# Design review: a minibinder against mouse protocadherin beta-6

A phenylalanine sits on one strand of the cadherin domain of mouse protocadherin beta-6, in a small hydrophobic patch bordered by glutamines, histidines and arginines. This face is the target for a 66-residue helical minibinder. Every structure and outcome here comes from computation, and none is measured.

Target sequence: IRYSIPEETESGYLVAHLAKDLGFRVGELATRRARIHHRGNKELLQLDVETGNLLLKEKPDREALCGATEPCVLHFQIILENPVQFFQTELQLTDINDHSPEF

Starting binder: SYEYNVELVRQQLPPDEFERFIGIARPMIRSEAALAKSPGEMEELRLFILDIIRLFRRKVAAEANQ

The two are predicted to dock like this:
Amino acid sequence: IRYSIPEETESGYLVAHLAKDLGFRVGELATRRARIHHRGNKELLQLDVETGNLLLKEKPDREALCGATEPCVLHFQIILENPVQFFQTELQLTDINDHSPEF
Amino acid sequence: SYEYNVELVRQQLPPDEFERFIGIARPMIRSEAALAKSPGEMEELRLFILDIIRLFRRKVAAEANQ
């Protein structure tokens, strides 16, 4: 599953209704002790297991996260228990095009 | 690397548990190993795998007690 947000998105942004997208009921993520894993121990994303929502915890720094790499795609694992299960999730940071001159 | 992390799992689990765990976790291990570039990222992956093994073994122990 891949989500996309602009690179200058502010903290608190609702990235996705993750439980709905994975086909789980609200609260099922909490019952199954869902958690998220990032490489580099970054605190970019927060999984709210009570609502099933994936939230942006801090404003992303595309240069720090991806450097010059394009596309800027971040990889996360969603881990559930009972039974143990892994979902690979991707977040793409899109470039903001705020200059579009025409004559 | 992938091979190092699969061997780590093999060292931590009896053969029947190894097969069960690796059947669930192989795609995740392969993906994460391909993405871990620095020694620090490789150590993080190793610690993550050990944590998941501990979780898995706790669940197996709970099953045996039921």

That phenylalanine, target Phe86, meets Ile24, Ala25 and Met28 of the binder's second helix and Ile52 of its third. Nearby, binder Phe48 lies against target His37 and Ile79. Each trial changes the parent, the best design up to that point, and is compared with it.

## Trial 1: L55G+K59Q

L55G+K59Q moves predicted binding upward. On helix 3, Lys59 only grazes target Asn82, whereas Gln59 rests against target Pro83 and hydrogen-bonds to the Val84 backbone. Gly55 gives up the leucine's packing against target Glu81. The glutamine's hold on this loop plausibly outweighs that loss, although neither change is tested alone. Both carry forward.

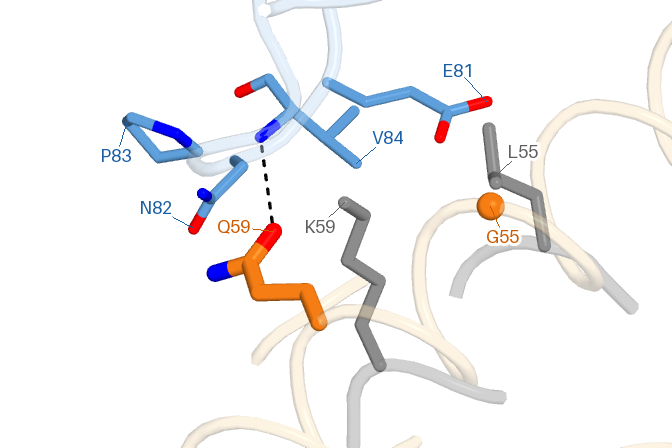
K59Q and L55G beside target Glu81, Asn82, Pro83 and Val84, with old side chains gray, new ones orange and target residues blue. In every panel, a dashed line is a polar contact in that particular model; only those that persist from model to model count as bonds in the text.

## Trial 2: I24L+L35R

According to the prediction, the I24L+L35R variant binds about as well as the parent. On helix 2, Leu24 makes lighter contact with target Val84 and Phe86 than isoleucine does. The binder's new Arg35 keeps the leucine's contacts with target Arg39 and His75, perhaps through its aliphatic stem. The parent stays.

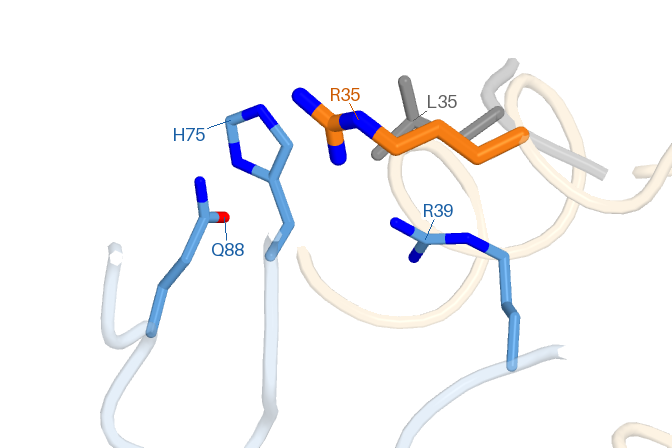
L35R with target Arg39, His75 and Gln88.

## Trial 3: M28W+F48Y

After M28W+F48Y, the binder is expected to show a large loss in affinity. In the parent, Met28 lies against target Gln77 and Phe86, and Phe48 against target His37, Gln77 and Ile79. The variant cannot be placed reliably, so crowding by the larger side chains is only an inference. Neither change is kept.

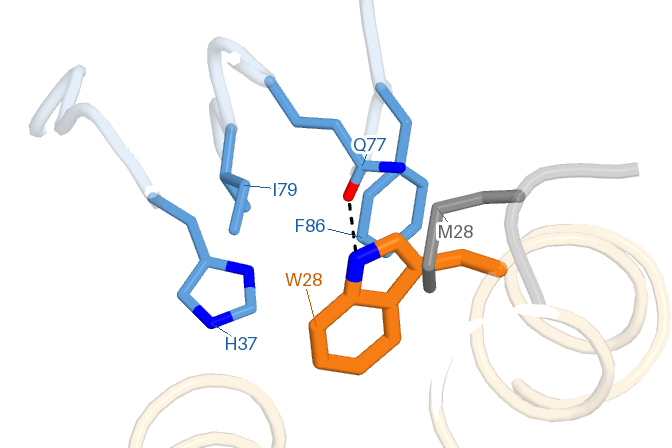
M28W with target His37, Gln77, Ile79 and Phe86.

## Trial 4: G55L+R58K

With G55L+R58K applied, modelled binding is enhanced. Binder Leu55 regains its packing against target Glu81. Lys58 loses the arginine's salt bridge to that glutamate but escapes the like charge of target Arg35, remaining near Arg33. Binder Ile52 gains contact with target Ile79, while binder Ile24 and Phe56 ease off target Val84. Better packing, less repulsion or both may contribute. The pair carries forward.

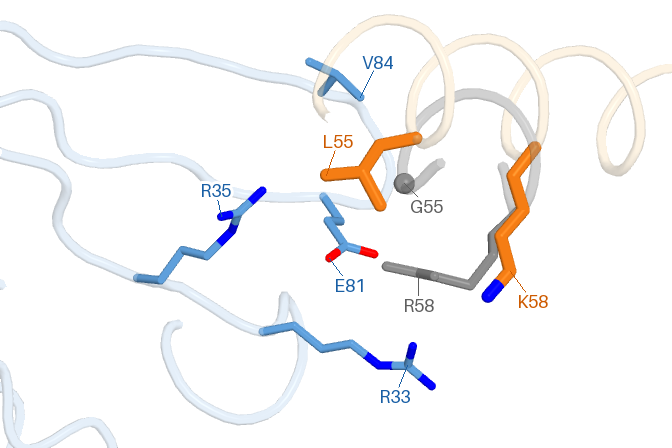
R58K and G55L with target Arg33, Arg35, Glu81 and Val84.

## Trial 5: A25M+E41Q

A25M+E41Q greatly loosens the binder's predicted grip. Met25 contacts target Phe86 as alanine does, and Gln41 loses the glutamate's faint contact with target Arg39. The contacts do not explain so large a drop, though extra bulk or lost charge attraction might. The parent stays.

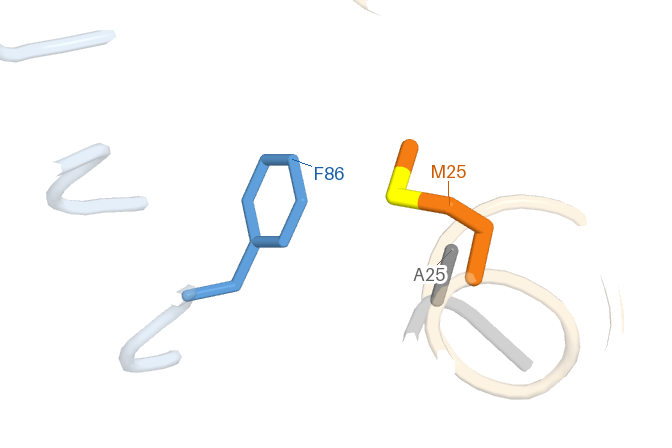
A25M beside target Phe86.

## Trial 6: P27Q+E32N

The predicted call on P27Q+E32N is reduced binding. On helix 2, Asn32 keeps the glutamate's hydrogen bond to target Gln77 but loses its packing there and its salt bridge to target Arg39. Binder Leu35 also leaves that arginine, and Gln27 lacks the proline's slight contact with target Gln88. A long, acidic side chain probably suits position 32 better. Both changes are dropped.

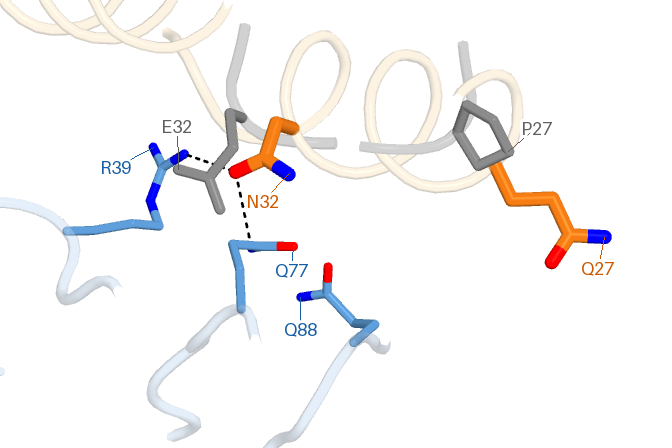
E32N and P27Q with target Arg39, Gln77 and Gln88.

## Trial 7: A36W+F48L+I52H

A36W+F48L+I52H sends predicted binding sharply downward. The parent's Phe48 and Ile52 together cover target His37, Ile79 and Phe86, while its loop residue Ala36 brushes target Arg39. No dependable bound arrangement emerges for the variant. Poorer hydrophobic cover is a possible cause, but the changes cannot be separated, and none is kept.

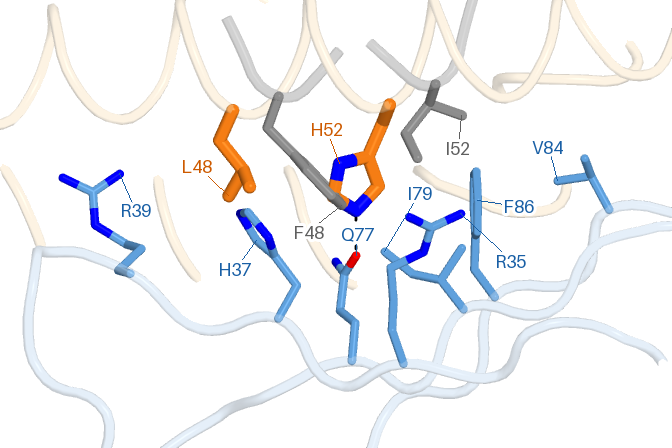
I52H and F48L among target residues including His37, Gln77, Ile79 and Phe86.

## Trial 8: L35G+Q59I

The L35G+Q59I variant is predicted to bind far worse than the parent. Gly35 loses the leucine's contacts with target Arg39 and His75. Ile59 lies against target Glu81 and Val84, but its side chain cannot make the glutamine's hydrogen bond. The binder shifts, parting its Met28 from target Phe86, perhaps because both ends of the interface lose an anchor. The parent stays.

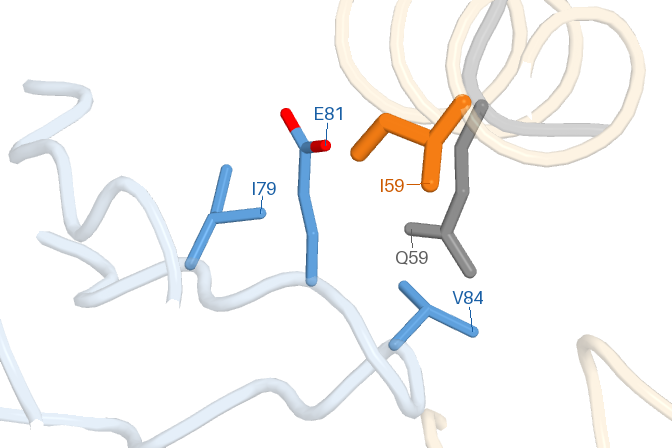
Q59I with target Ile79, Glu81 and Val84, the old binder laid onto the new pose.

## Trial 9: E41K+E44D+Q59D

After E41K+E44D+Q59D, computed affinity falls steeply. Binder Glu44 hydrogen-bonds to the backbone of target Gly40 and Asn41, which the shorter Asp44 apparently cannot reach. Lys41 brings a positive charge near target Arg39, while Asp59 retains the glutamine's contacts. Losses elsewhere include the salt bridge from binder Asp51 to target Arg35. No single change can be blamed, and all are dropped.

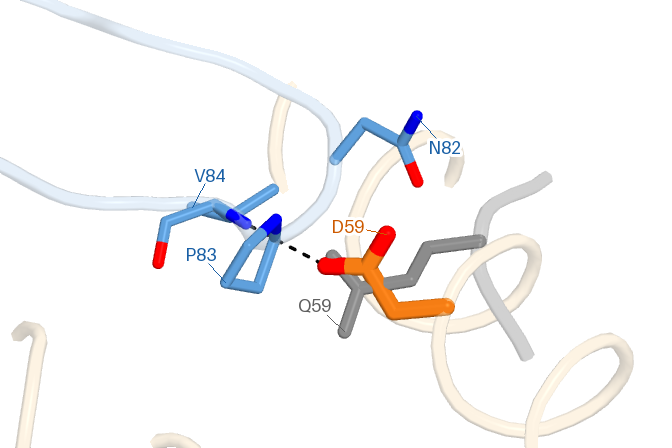
Q59D with target Asn82, Pro83 and Val84.

## Trial 10: E32W+F56I

With E32W+F56I applied, predicted binding is greatly reduced. The parent's Glu32 engages target Arg39 and Gln77, whereas its Phe56 only skims target Val84. The variant's placement is uncertain, but a bulky, neutral indole seems a poor substitute for a carboxylate at this polar spot. The parent stays.

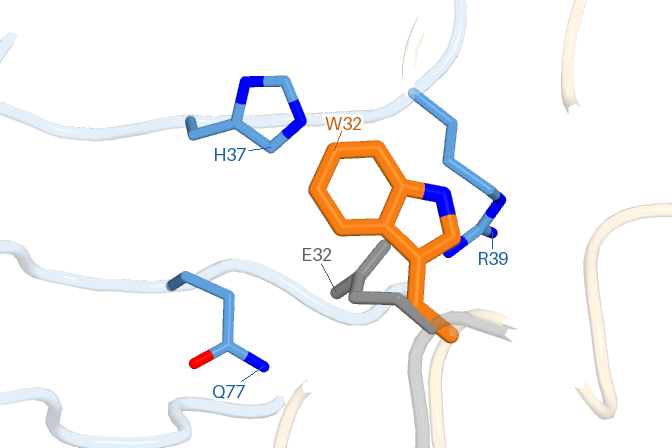
E32W with target His37, Arg39 and Gln77, the variant laid onto the parent's pose.

## Trial 11: A36D+F48Y

A36D+F48Y leaves the binder's modelled grip much looser. Tyr48 keeps the ring's contacts with target His37 and Ile79 and adds a hydrogen bond to Gln77. Binder Asp36 loses the alanine's light contact with target Arg39. Binder Leu35 leaves target His75, and binder Glu44 loses its bond to target Gly40, suggesting that the pair disturbs neighbouring contacts. Neither change is kept.

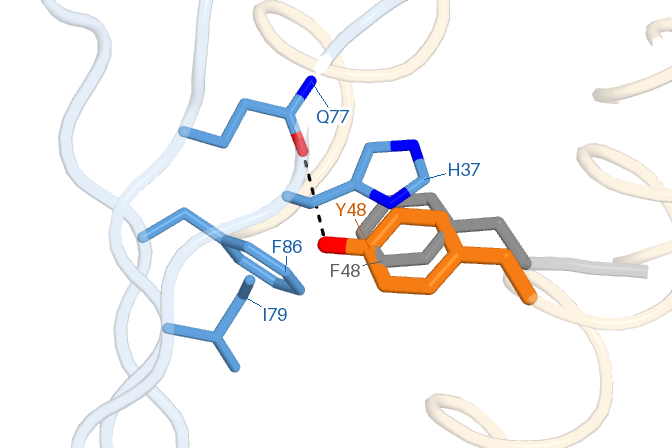
F48Y with target His37, Gln77, Ile79 and Phe86.

## Trial 12: G40E+I52G+K58R

The predicted call on G40E+I52G+K58R is enhanced binding. Gly52 surrenders most of the isoleucine's contact with target Ile79 and Phe86, yet binder Phe21, Ile24 and Phe48 gain packing against target Phe86, Val84 and Gln77, respectively. Removing bulk may let the helices settle closer. Binder Arg58 adds a salt bridge to target Glu81, while binder position 40 makes no lasting contact before or after. Credit cannot be divided, and all three carry forward.

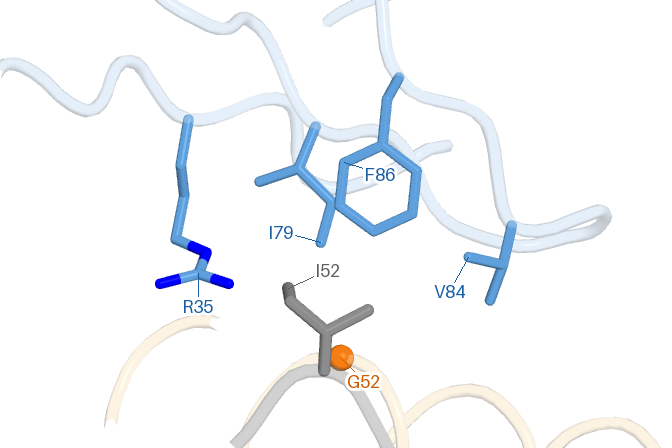
I52G with target Arg35, Ile79, Val84 and Phe86.

## Trial 13: F21L+I24F+F48S

F21L+I24F+F48S moves predicted binding far downward. All three parent residues touch target Phe86, and binder Phe48 also spans target His37, Gln77 and Ile79. The variant has no trustworthy placement, plausibly because so much of the hydrophobic centre is reshaped at once. The parent stays.

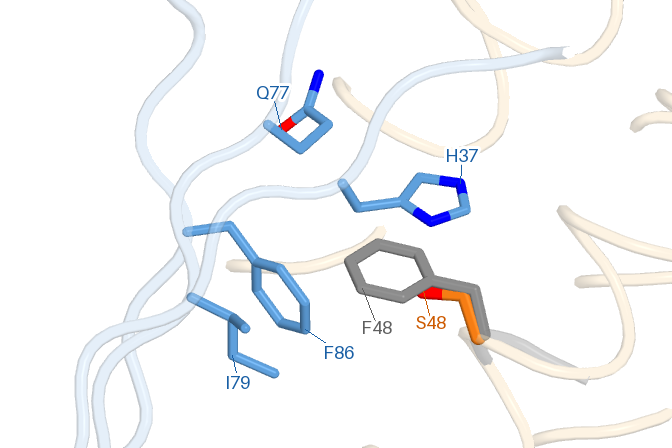
F48S with target His37, Gln77, Ile79 and Phe86, the variant laid onto the parent's pose.

## Trial 14: I24V+F48I

According to the prediction, the I24V+F48I variant binds far worse than the parent. Val24 keeps target Phe86 but loses Val84. Binder Ile48 retains only target His37, giving up Gln77, Ile79 and Phe86. Both replacements are hydrophobic, which suggests that reach and shape matter too. Both are dropped.

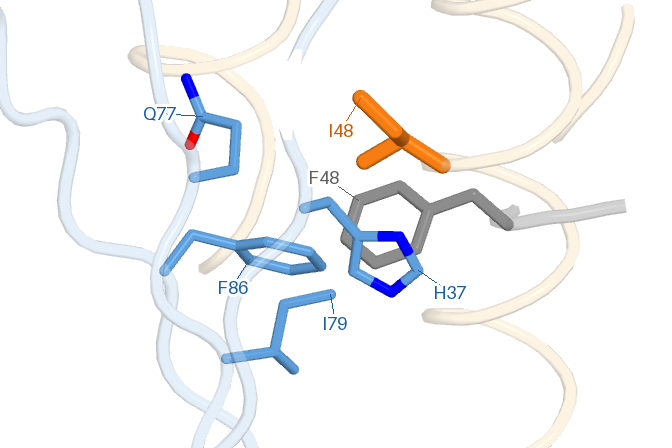
F48I with target His37, Gln77, Ile79 and Phe86.

## Trial 15: M28T+E44T

After M28T+E44T, a large loss in affinity is expected. Thr28 preserves the methionine's contacts and adds a hydrogen bond to target Gln77. Thr44 loses the glutamate's bond to the target Gly40 backbone, probably for lack of length. Target Arg39 also switches its salt bridge from binder Glu32 to Glu41. Either change could be responsible, and the parent stays.

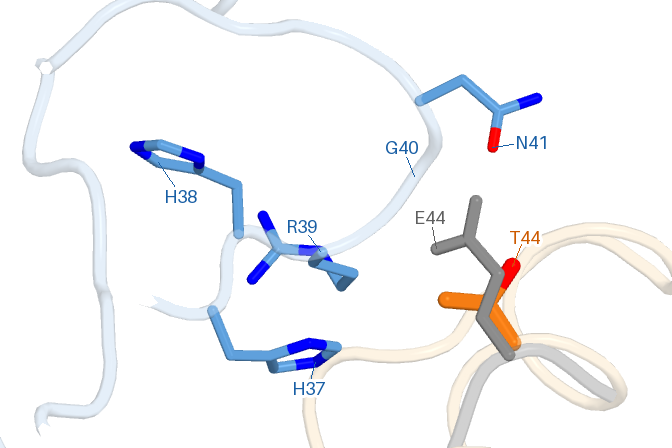
E44T with target His37, His38, Arg39, Gly40 and Asn41.

## Trial 16: M28K+A36Y+F48Y

With M28K+A36Y+F48Y applied, computed binding is severely reduced. The parent's Met28 and Phe48 both meet target Gln77 and Phe86, and its Ala36 grazes target Arg39. Burying a lysine's charge or fitting larger side chains could be costly, but the modelled complex is too uncertain to tell. None is kept.

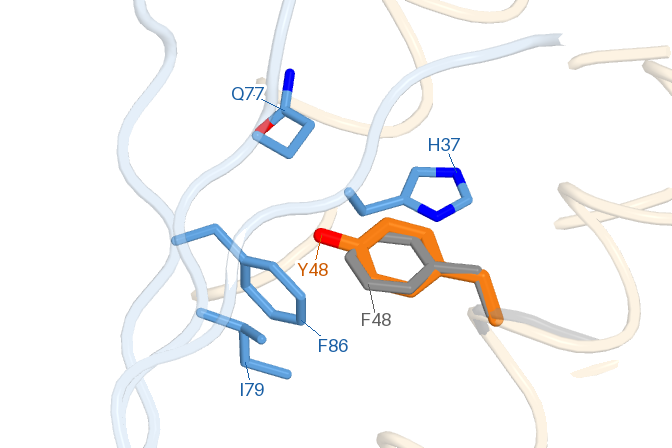
F48Y with target His37, Gln77, Ile79 and Phe86, the variant laid onto the parent's pose.

## Trial 17: G52S+Q59V

G52S+Q59V greatly weakens the binder's predicted grip. Ser52 makes fuller contact with target Phe86 than glycine does, while binder Phe21 loses that ring. Val59 touches target Val84 but forfeits the glutamine's backbone hydrogen bond and its contact with target Pro83. Lost loop anchoring and added bulk may both contribute. The parent stays.

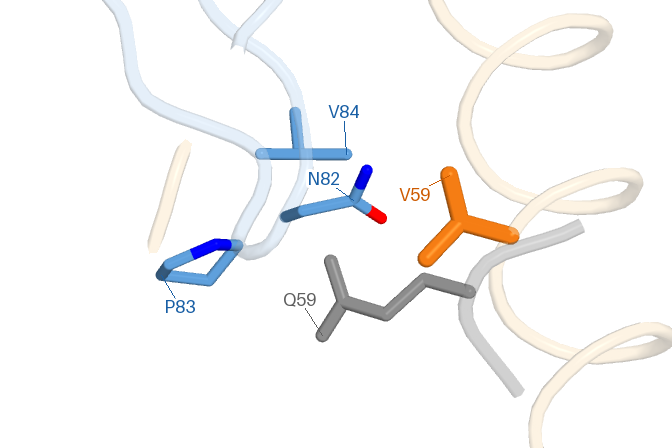
Q59V with target Asn82, Pro83 and Val84.

## Trial 18: L35D+F48Q

The predicted call on L35D+F48Q is much weaker binding. Asp35 trades the leucine's packing against target Arg39 and His75 for a salt bridge to that arginine. Of the phenylalanine's partners, Gln48 keeps only target His37. The new charge pair apparently cannot repay the lost packing, and both changes are dropped.

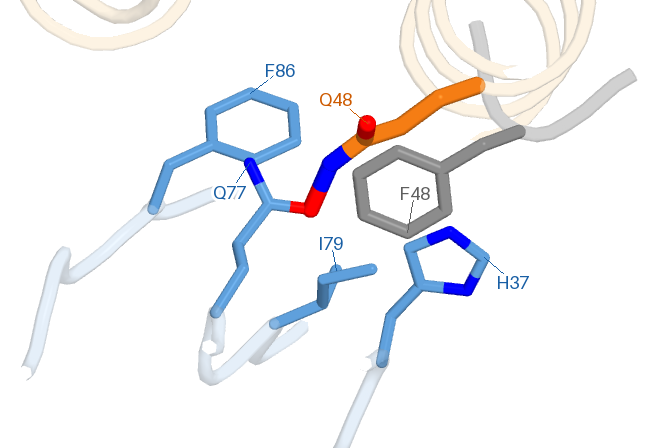
F48Q with target His37, Gln77, Ile79 and Phe86.

## Trial 19: L35V+F48S

L35V+F48S takes predicted binding steeply downward. Val35 keeps target His75 but loses Arg39, as does the salt bridge from binder Glu32. Ser48 touches target His37 and hydrogen-bonds to Gln77, but lacks the ring's contacts with Ile79 and Phe86. Again, a polar contact seems poor compensation for lost packing. The parent stays.

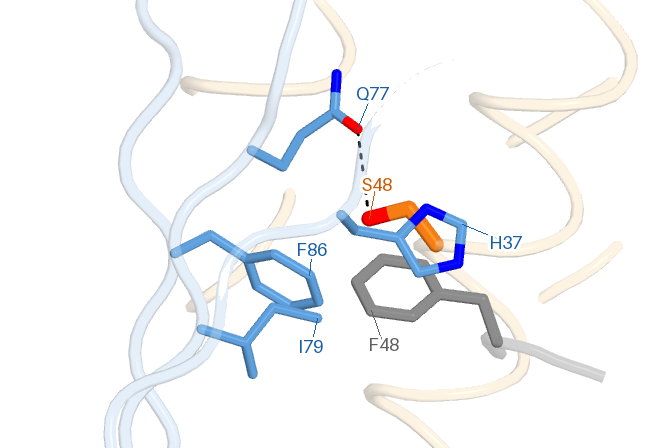
F48S with target His37, Gln77, Ile79 and Phe86.

## The resulting design: G40E+I52G+K59Q

The best design is that of trial 12, with a confidently modelled interface and far better predicted binding than the start. Binder positions 55 and 58 end as they begin, leaving G40E+I52G+K59Q as the net difference.

Final binder: SYEYNVELVRQQLPPDEFERFIGIARPMIRSEAALAKSPEEMEELRLFILDGIRLFRRQVAAEANQ

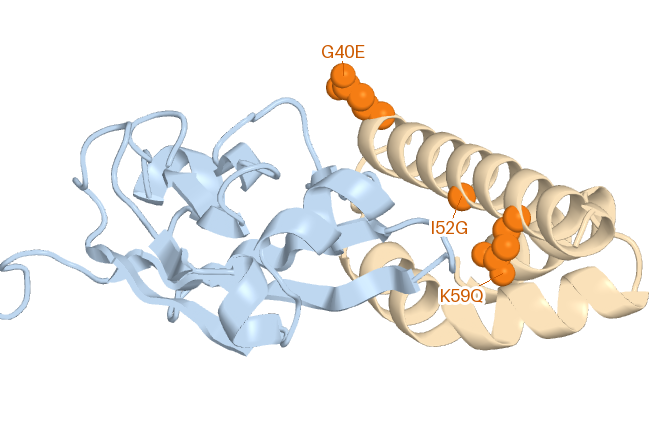
The final complex, with the target pale blue, the binder pale orange and side chains that differ from the start as orange spheres.

## What this target wants

The predictions favor a hydrophobic centre in which binder Phe21, Ile24, Ala25 and Met28 surround target Phe86, and binder Phe48 spans target His37, Gln77, Ile79 and Phe86. Every variant replacing Phe48 fares far worse, even with tyrosine, though each also carries other changes. Glycine at binder position 52 appears to leave room for this packing.

Around the centre, they favor polar side chains with enough reach: binder Glu32 for target Arg39 and Gln77, binder Glu44 for the target Gly40 backbone, and binder Gln59 for target Pro83 and the Val84 backbone. Binder Ser31, Asp51 and Arg58 pair with target Gln88, Arg35 and Glu81, respectively, although lysine at 58 also appears in an improved design. Binder position 35 seems to need a long side chain against target Arg39 and His75, while binder Leu55 covers target Ile79 and Glu81 but looks less essential.

With the caution that no change is tested alone, the predictions argue against extra bulk at binder positions 25, 28 and 32, shorter side chains at 32, 35 and 44, and branched hydrophobic residues at 59. Most consistently, they favor keeping the phenyl ring at 48, even when a replacement offers a new hydrogen bond.